# Changing a minibinder against TraM

The target is the transcriptional regulator TraM from Pseudomonadota.

Target sequence: MGYERNDTATDIDLRPIIGLLSNEPEQVVEILTVGAIKKHRTLVDRAERMFQVAHAGDRSDEKEPSDAHLAYLEATIEMHAQMSALTTLLNILGRTPKV

Starting binder: GMKELEKVLEEAAKKPPEEALKLLADMAQKIIKQLKEKVKTEQALGFILGAARFQYRKIMHYLKNGTKGVNMKGVRSQFGGVMSMALQWLN

Structure prediction before any mutation:
């Protein structure tokens, strides 16, 4: 029952993150948010690189997933999961930080 | 903004893959244009611009190389998630 009317791309329960940070001063949340912003940029870059590698050619033998395809999926999952956490951090902070 | 995105996603779900991707590409270009202006004064939002540009480049890759076997539900879901986040910060 933790995900009623959630419009995010995943069914991530964000209550553990909200609870984790409930006693932290704004400065600590800001530091974590800035770090998450920087990490998200690298995750997007990595996901895009893995996308290009996985789609560089036509793999005629698609019975088994390729290592490139699995790497692309893994990078994409990590990027979107981290973006959900970053969105939560931004909502907790209530403003965009200086970077 | 958000109502327009929801309408575009609903229409894209009804269309053949190539037409759907063109609709998404058009919407991405509008949002990216707004993000580029916003990032000039809110540099922290550069991560959203980067994520939106990746979605656009993925769509253009499929338009260039063909849509056979493309997971269109996955494309729409990833697009919707990234663009809805972008629009939350453009208001």
């Amino acid at each position: 029952m933790g995900y009623e009317r959630n419009d995010t791309a995943t069914d991530i329960d964000l209550r553990p993150i909200i609870g984790l940070l409930s006693n932290e001063p704004e400065q600590v949340v800001e530091i974590l948010t800035v770090g998450a912003i920087k990490k998200h940029r690298t995750l997007v870059d990595r996901a895009e690189r893995m996308f290009q590698v996985a789609h560089a050619g036509d793999r005629s033998d698609e019975k088994e997933p390729s290592d490139a395809h699995l790497a692309y999926l893994e990078a994409t999952i990590e990027m979107h999961a981290q973006m959900s956490a970053l969105t939560t951090l931004l909502n907790i902070l209530g403003r965009t930080p200086k970077v | 903004g958000m109502k327009e995105l929801e309408k575009v996603l609903e229409e894209a779900a009804k269309k053949p893959p190539e037409e759907a991707l063109k609709l998404l590409a058009d919407m991405a270009q509008k949002i990216i244009k707004q993000l580029k202006e916003k990032v000039k004064t809110e540099q922290a939002l550069g991560f959203i611009l980067g994520a939106a540009r990746f979605q656009y480049r993925k769509i253009m890759h499929y338009l260039k190389n063909g849509t056979k076997g493309v997971n269109m539900k996955g494309v729409r879901s990833q697009f919707g998630g990234v663009m809805s986040m972008a629009l939350q910060w453009l208001n």

All structures and effects on binding described here are computed predictions, not laboratory measurements.

## Trial 1

Say we engineer G50D into helix 3 of the binder, where glycine only grazes the target's V44. Is that a gain, a loss or no real change?

A predicted gain, and G50D enters the working design. The aspartate forms a salt bridge with the target's R41, which probably outweighs a lost contact between binder V82 and target M83.

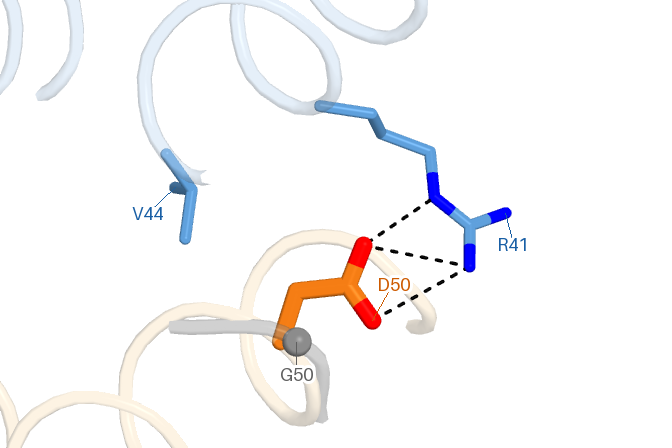
G50D beside target R41 and V44, with the old side chain gray, the new one orange and target residues blue. These views use one predicted model apiece and draw its polar contacts as dashes; the text follows the consensus of the predictions, so the two can differ.

## Trial 2

The binder's L45 rests against the target's T96. Does binding go down after L45H?

Yes, predicted binding falls, so leucine stays. Histidine still reaches T96, but neighboring binder A44 loses target P97. The more polar ring may unsettle the start of helix 3.

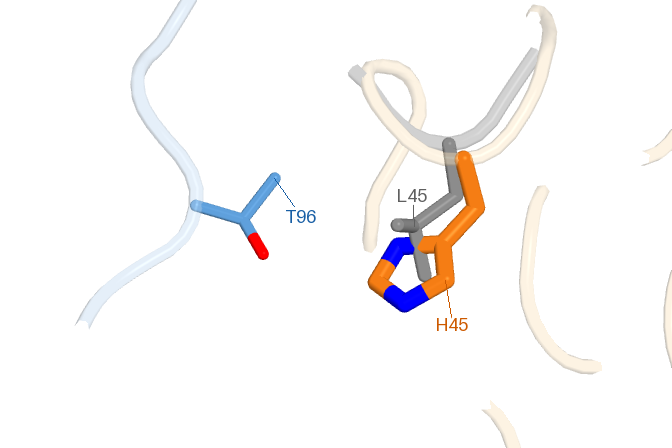
L45H with target T96.

## Trial 3

On binder helix 3, F47 nestles among the target's I37, H40, L86 and L90. Does F47V strengthen binding?

No, binding is predicted to be far weaker. The binder cannot be placed reliably, so there are no new contacts to inspect. Valine is probably too small to fill this largely hydrophobic pocket as a ring does.

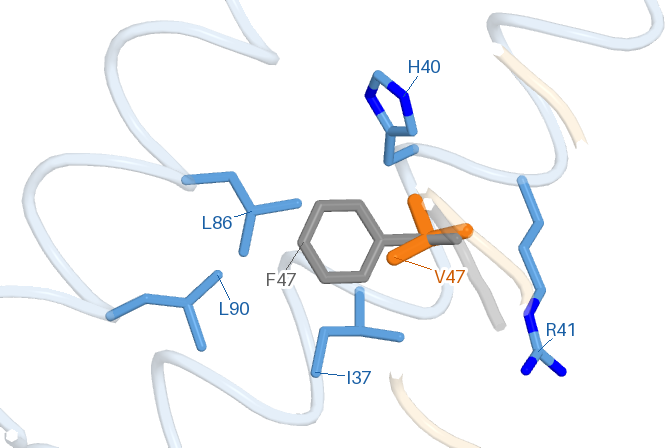
F47V among target I37, H40, R41, L86 and L90.

## Trial 4

Suppose we make F47D/R57E, replacing both that ring and the binder arginine that forms a salt bridge with target E48. Gain, loss or little difference?

A large predicted loss, with no dependable bound structure. Aspartate would bury a charge in a greasy pocket, and glutamate would face another negative residue. Either could hurt, and this trial cannot separate them.

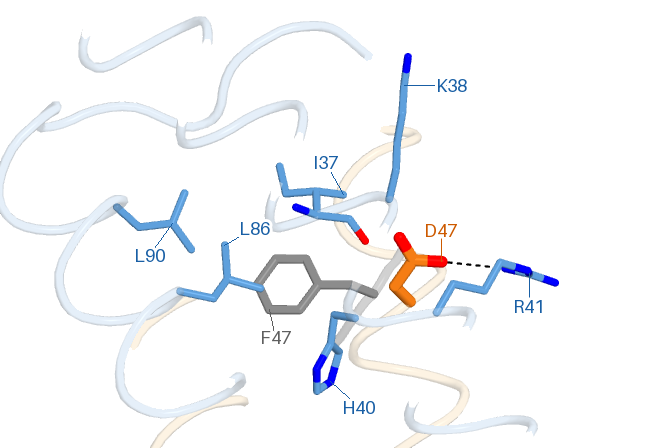
F47D with target I37, K38, H40, R41, L86 and L90.

## Trial 5

The binder's F54, midway along helix 3, contacts target V44, A47, E48, F51 and M79. Does binding drop with F54T?

Yes, modelled binding drops sharply, and the binder's placement becomes uncertain. Small, polar threonine presumably cannot cover the broad surface that an aromatic ring buries.

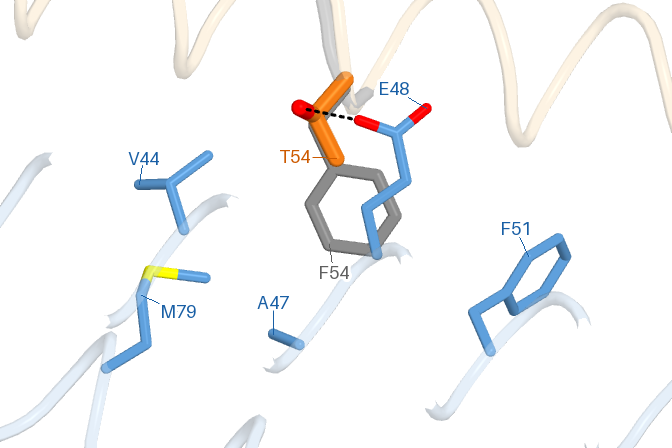
F54T facing target V44, A47, E48, F51 and M79.

## Trial 6

Near the end of helix 3, the binder's Y62 leans on the target's F51. Does Y62Q tighten binding?

No, predicted binding weakens, and no trustworthy arrangement of the complex emerges. Glutamine can form hydrogen bonds but lacks an aromatic face, which is probably what suits F51.

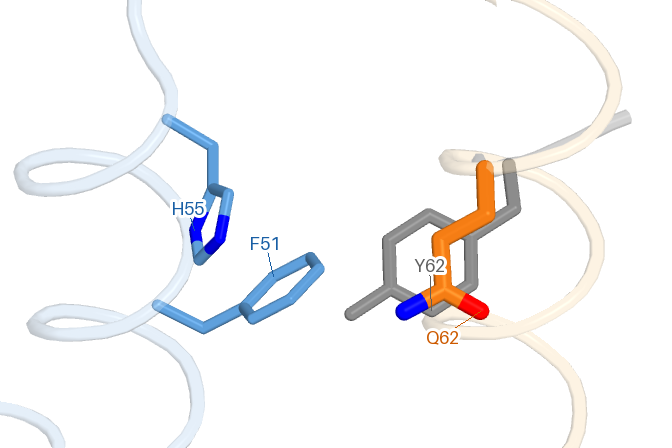
Y62Q near target F51 and H55.

## Trial 7

Say we put Q88N into binder helix 4, where glutamine has no lasting contact with the target. Is binding better, worse or similar?

Similar, by prediction, so Q88 stays. Asparagine finds no regular partner either, which likely explains the result. Elsewhere, binder F47 picks up target M83, while binder F54 loses target V44.

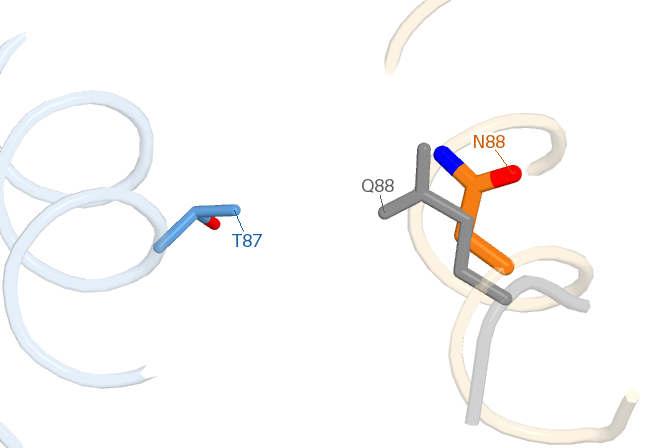
Q88N with target T87.

## Trial 8

F47L puts leucine in place of the binder ring that meets target I37, H40, L86 and L90. Does binding decline?

Yes, steeply in the prediction, which yields no reliable bound position. Together with the valine result, this suggests that hydrophobicity alone is insufficient and that the pocket needs a large, flat side chain.

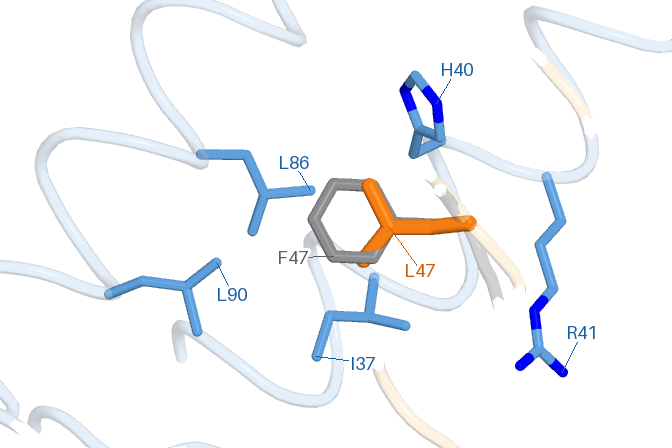
F47L amid target I37, H40, R41, L86 and L90.

## Trial 9

In the working design, V82 on helix 4 only brushes target H80 and M83. Does V82I strengthen binding?

No, computed binding stays about the same, and valine is kept. Isoleucine sits more closely against both residues, and binder F47 and A51 also gain contact with M83. Losses elsewhere, including binder W89 against target T96, may cancel the benefit.

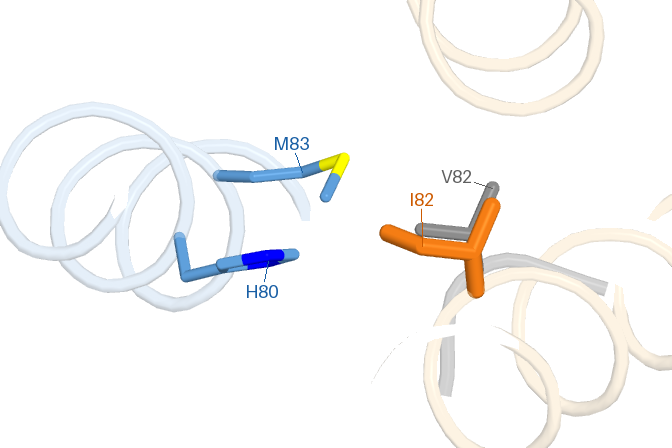
V82I beside target H80 and M83.

## Trial 10

Suppose we introduce K73R on binder helix 4, where lysine has no consistent target partner. Gain, loss or no real change?

No real change is predicted, and lysine stays. Arginine keeps the charge and likewise makes no persistent contact, so a level result is reasonable, although binder D50 now touches target V44.

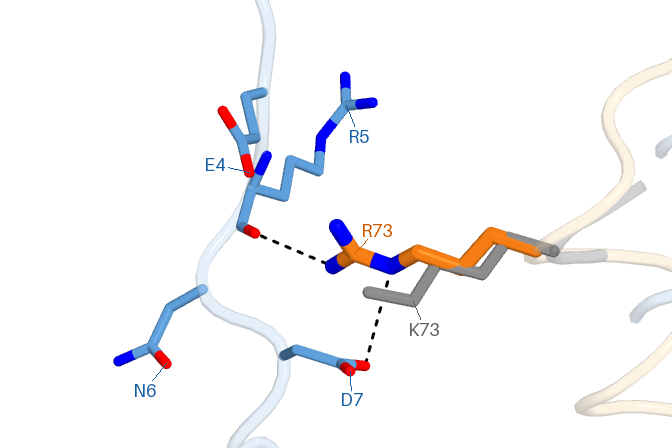
K73R with target E4, R5, N6 and D7.

## Trial 11

F54Y/K73L alters the binder ring lying against target V44, A47, E48, F51 and M79, along with that unengaged lysine. Does binding go down?

No, it is predicted to stay level, and neither change is kept. Tyrosine retains the same partners, while leucine stays out of steady contact. Other contacts shift, with binder K58 losing a hydrogen bond to target Y72. Position 54 seems to tolerate a hydroxyl as long as the ring remains.

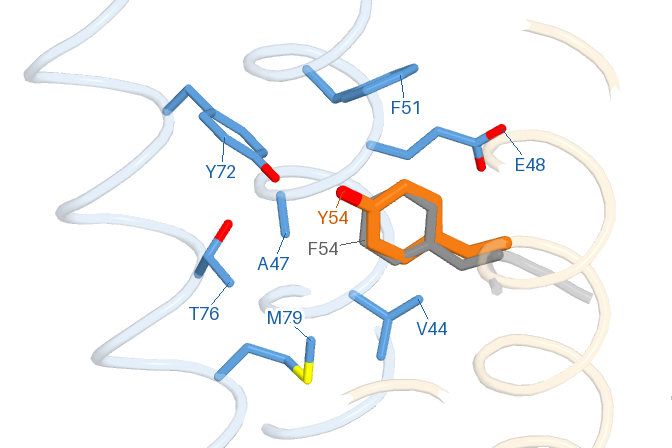
F54Y with target V44, A47, E48, F51, Y72, T76 and M79.

## Trial 12

The binder's H61, on helix 3, touches target F51 and H55. Does H61F improve binding?

No, expected binding is much the same, so histidine remains. Phenylalanine meets the same residues, suggesting that either ring serves here. Added contacts elsewhere, such as binder W89 with target R95, bring no clear advantage.

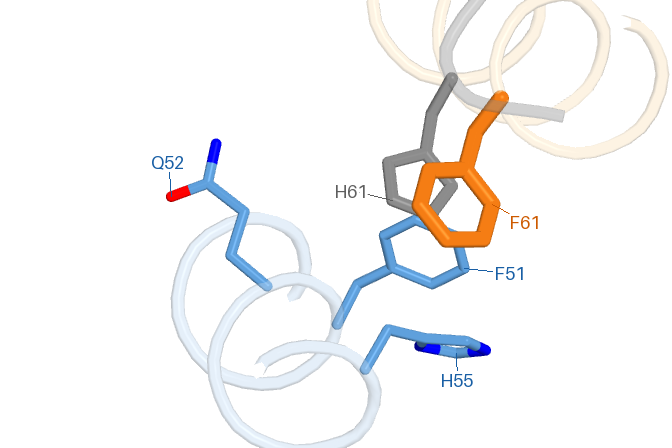
H61F alongside target F51, Q52 and H55.

## Trial 13

Say we build G81F into binder helix 4, where glycine makes no sustained target contact. Does binding gain, lose or hold?

It gains in the prediction, and G81F joins G50D in the working design. The new ring lies against target H80 and M83, probably filling space that glycine leaves empty. Binder F47 also gains contact with target R41, and binder Y62 forms a hydrogen bond to target H55.

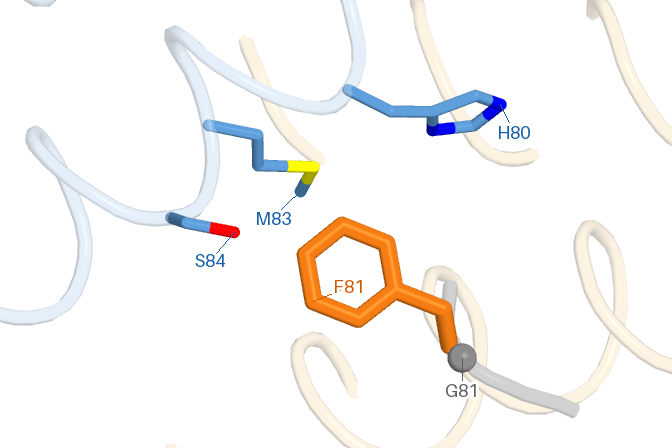
G81F with target H80, M83 and S84.

## Trial 14

Early in helix 3, binder A44 contacts the target's loop residues P97 and V99, while binder G46 skims target R41. Does binding fall after A44G/G46E?

No, modelled binding holds level, and the pair is set aside. Glycine touches the loop only lightly, and glutamate forms no salt bridge with R41. Binder E42 loses its hydrogen bond to target T96, but binder Q43 gains a backbone hydrogen bond there, perhaps compensating.

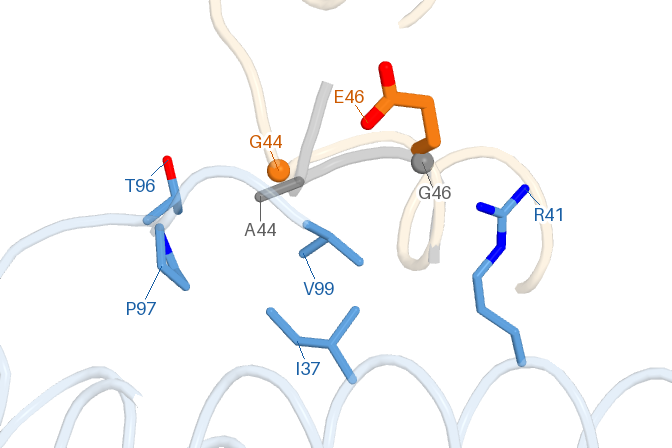
A44G/G46E near target I37, R41, T96, P97 and V99.

## Trial 15

On helix 4, binder M85 meets target M83 and T87, and binder W89 meets target L90 and T96. Does M85K/W89F strengthen binding?

Yes, predicted binding strengthens, and both changes enter the working design. Lysine keeps only T87, while phenylalanine settles against T87 and L90. The smaller ring may fit this target helix better, but the contacts do not clearly explain the gain, and neither change can be credited alone.

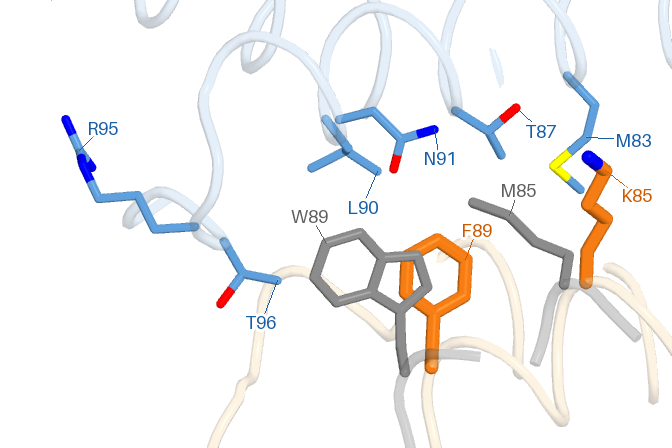
M85K/W89F with target M83, T87, L90, N91, R95 and T96.

## Trial 16

Binder E42, in a loop, grazes target T96, and binder A51, on helix 3, lightly touches target H40, V44 and M83. Say we make E42Q/A51L: gain, loss or neither?

A large predicted loss. Glutamine remains marginal, while leucine presses against target H40, V44, M79 and M83. The added contacts do not account for the loss. Leucine might crowd a tight space, though its effect is not isolated.

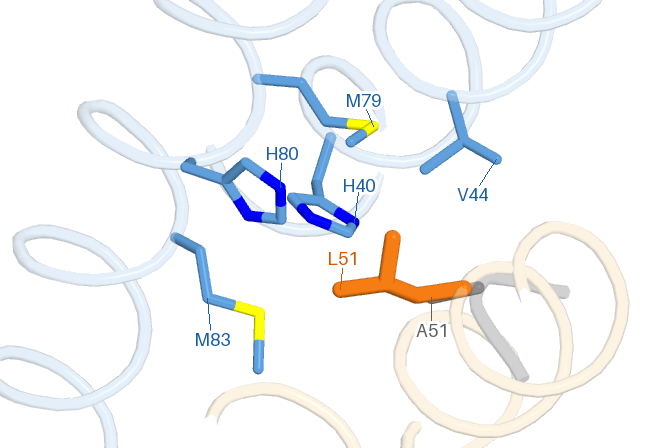
A51L among target H40, V44, M79, H80 and M83.

## Trial 17

The binder's Y62 now lies against target F51 and H55 and hydrogen-bonds to the latter. Does Y62F lower binding?

No, computed binding stays level, and tyrosine is retained. Phenylalanine loses the hydrogen bond but keeps both neighbors. Read alongside Y62Q, this suggests that the ring matters more than the hydroxyl.

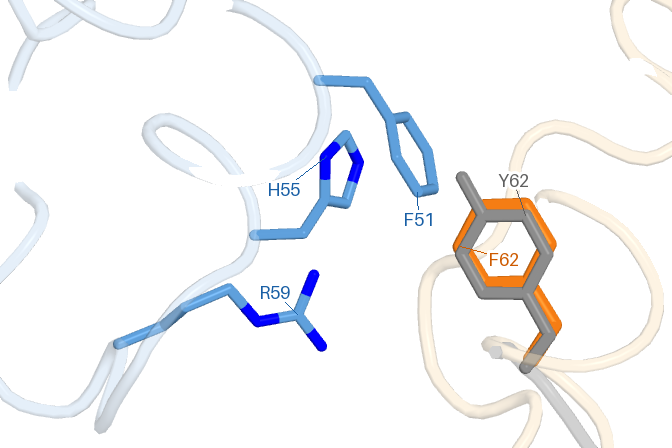
Y62F beside target F51, H55 and R59.

## Trial 18

Binder F47 now contacts target I37, H40, R41, M83, L86 and L90, while V70, in a binder loop, has no regular partner. Does F47Y/V70D strengthen binding?

No, predicted binding is about the same, and neither change is adopted. Tyrosine keeps the pocket contacts except M83, and aspartate hydrogen-bonds to target H55. The pocket appears to accept another aromatic ring, although the two changes could be offsetting each other.

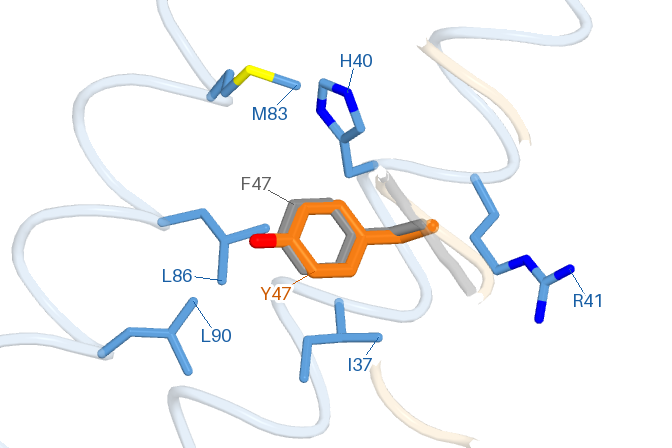
F47Y with target I37, H40, R41, M83, L86 and L90.

## Trial 19

Suppose we make K58F on binder helix 3, where lysine lies along target F51 and hydrogen-bonds to target Y72. Gain, loss or no real change?

A predicted loss, so lysine stays. Phenylalanine still touches F51 but cannot supply the hydrogen bond, a likely reason for the decline.

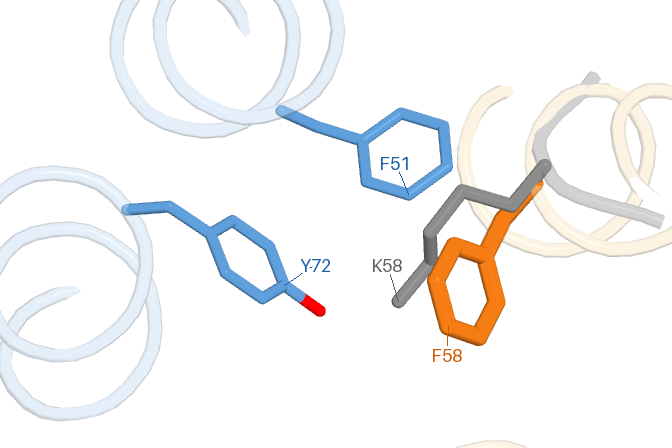
K58F with target F51 and Y72.

## What the predictions favor

The best design overall carries G50D/G81F/M85K/W89F and is predicted to bind far better than the starting binder.

Final sequence: GMKELEKVLEEAAKKPPEEALKLLADMAQKIIKQLKEKVKTEQALGFILDAARFQYRKIMHYLKNGTKGVNMKGVRSQFGFVMSKALQFLN

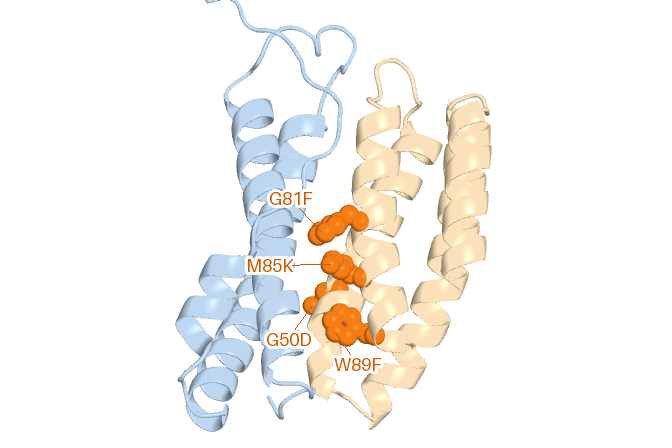
The whole final complex, with the target pale blue, the binder pale orange and side chains that differ from the start as orange spheres.

Against TraM, the predictions favor aromatic rings along binder helix 3: position 47 in the pocket around target I37, L86 and L90, position 54 against target V44, F51 and M79, and positions 61 and 62 beside target F51 and H55. Polar partners accompany them, with binder D50 opposite target R41 and binder K58 reaching target Y72. Binder R57 pairs with target E48, though its contribution is never tested alone.

On helix 4, they favor phenylalanine at 81 against target H80 and M83, and K85 together with F89 near target T87 and L90.

They argue against small or nonaromatic replacements at binder positions 47, 54 and 62, histidine at 45 and phenylalanine at 58. Keeping position 51 small also looks prudent, although that evidence comes from a paired change.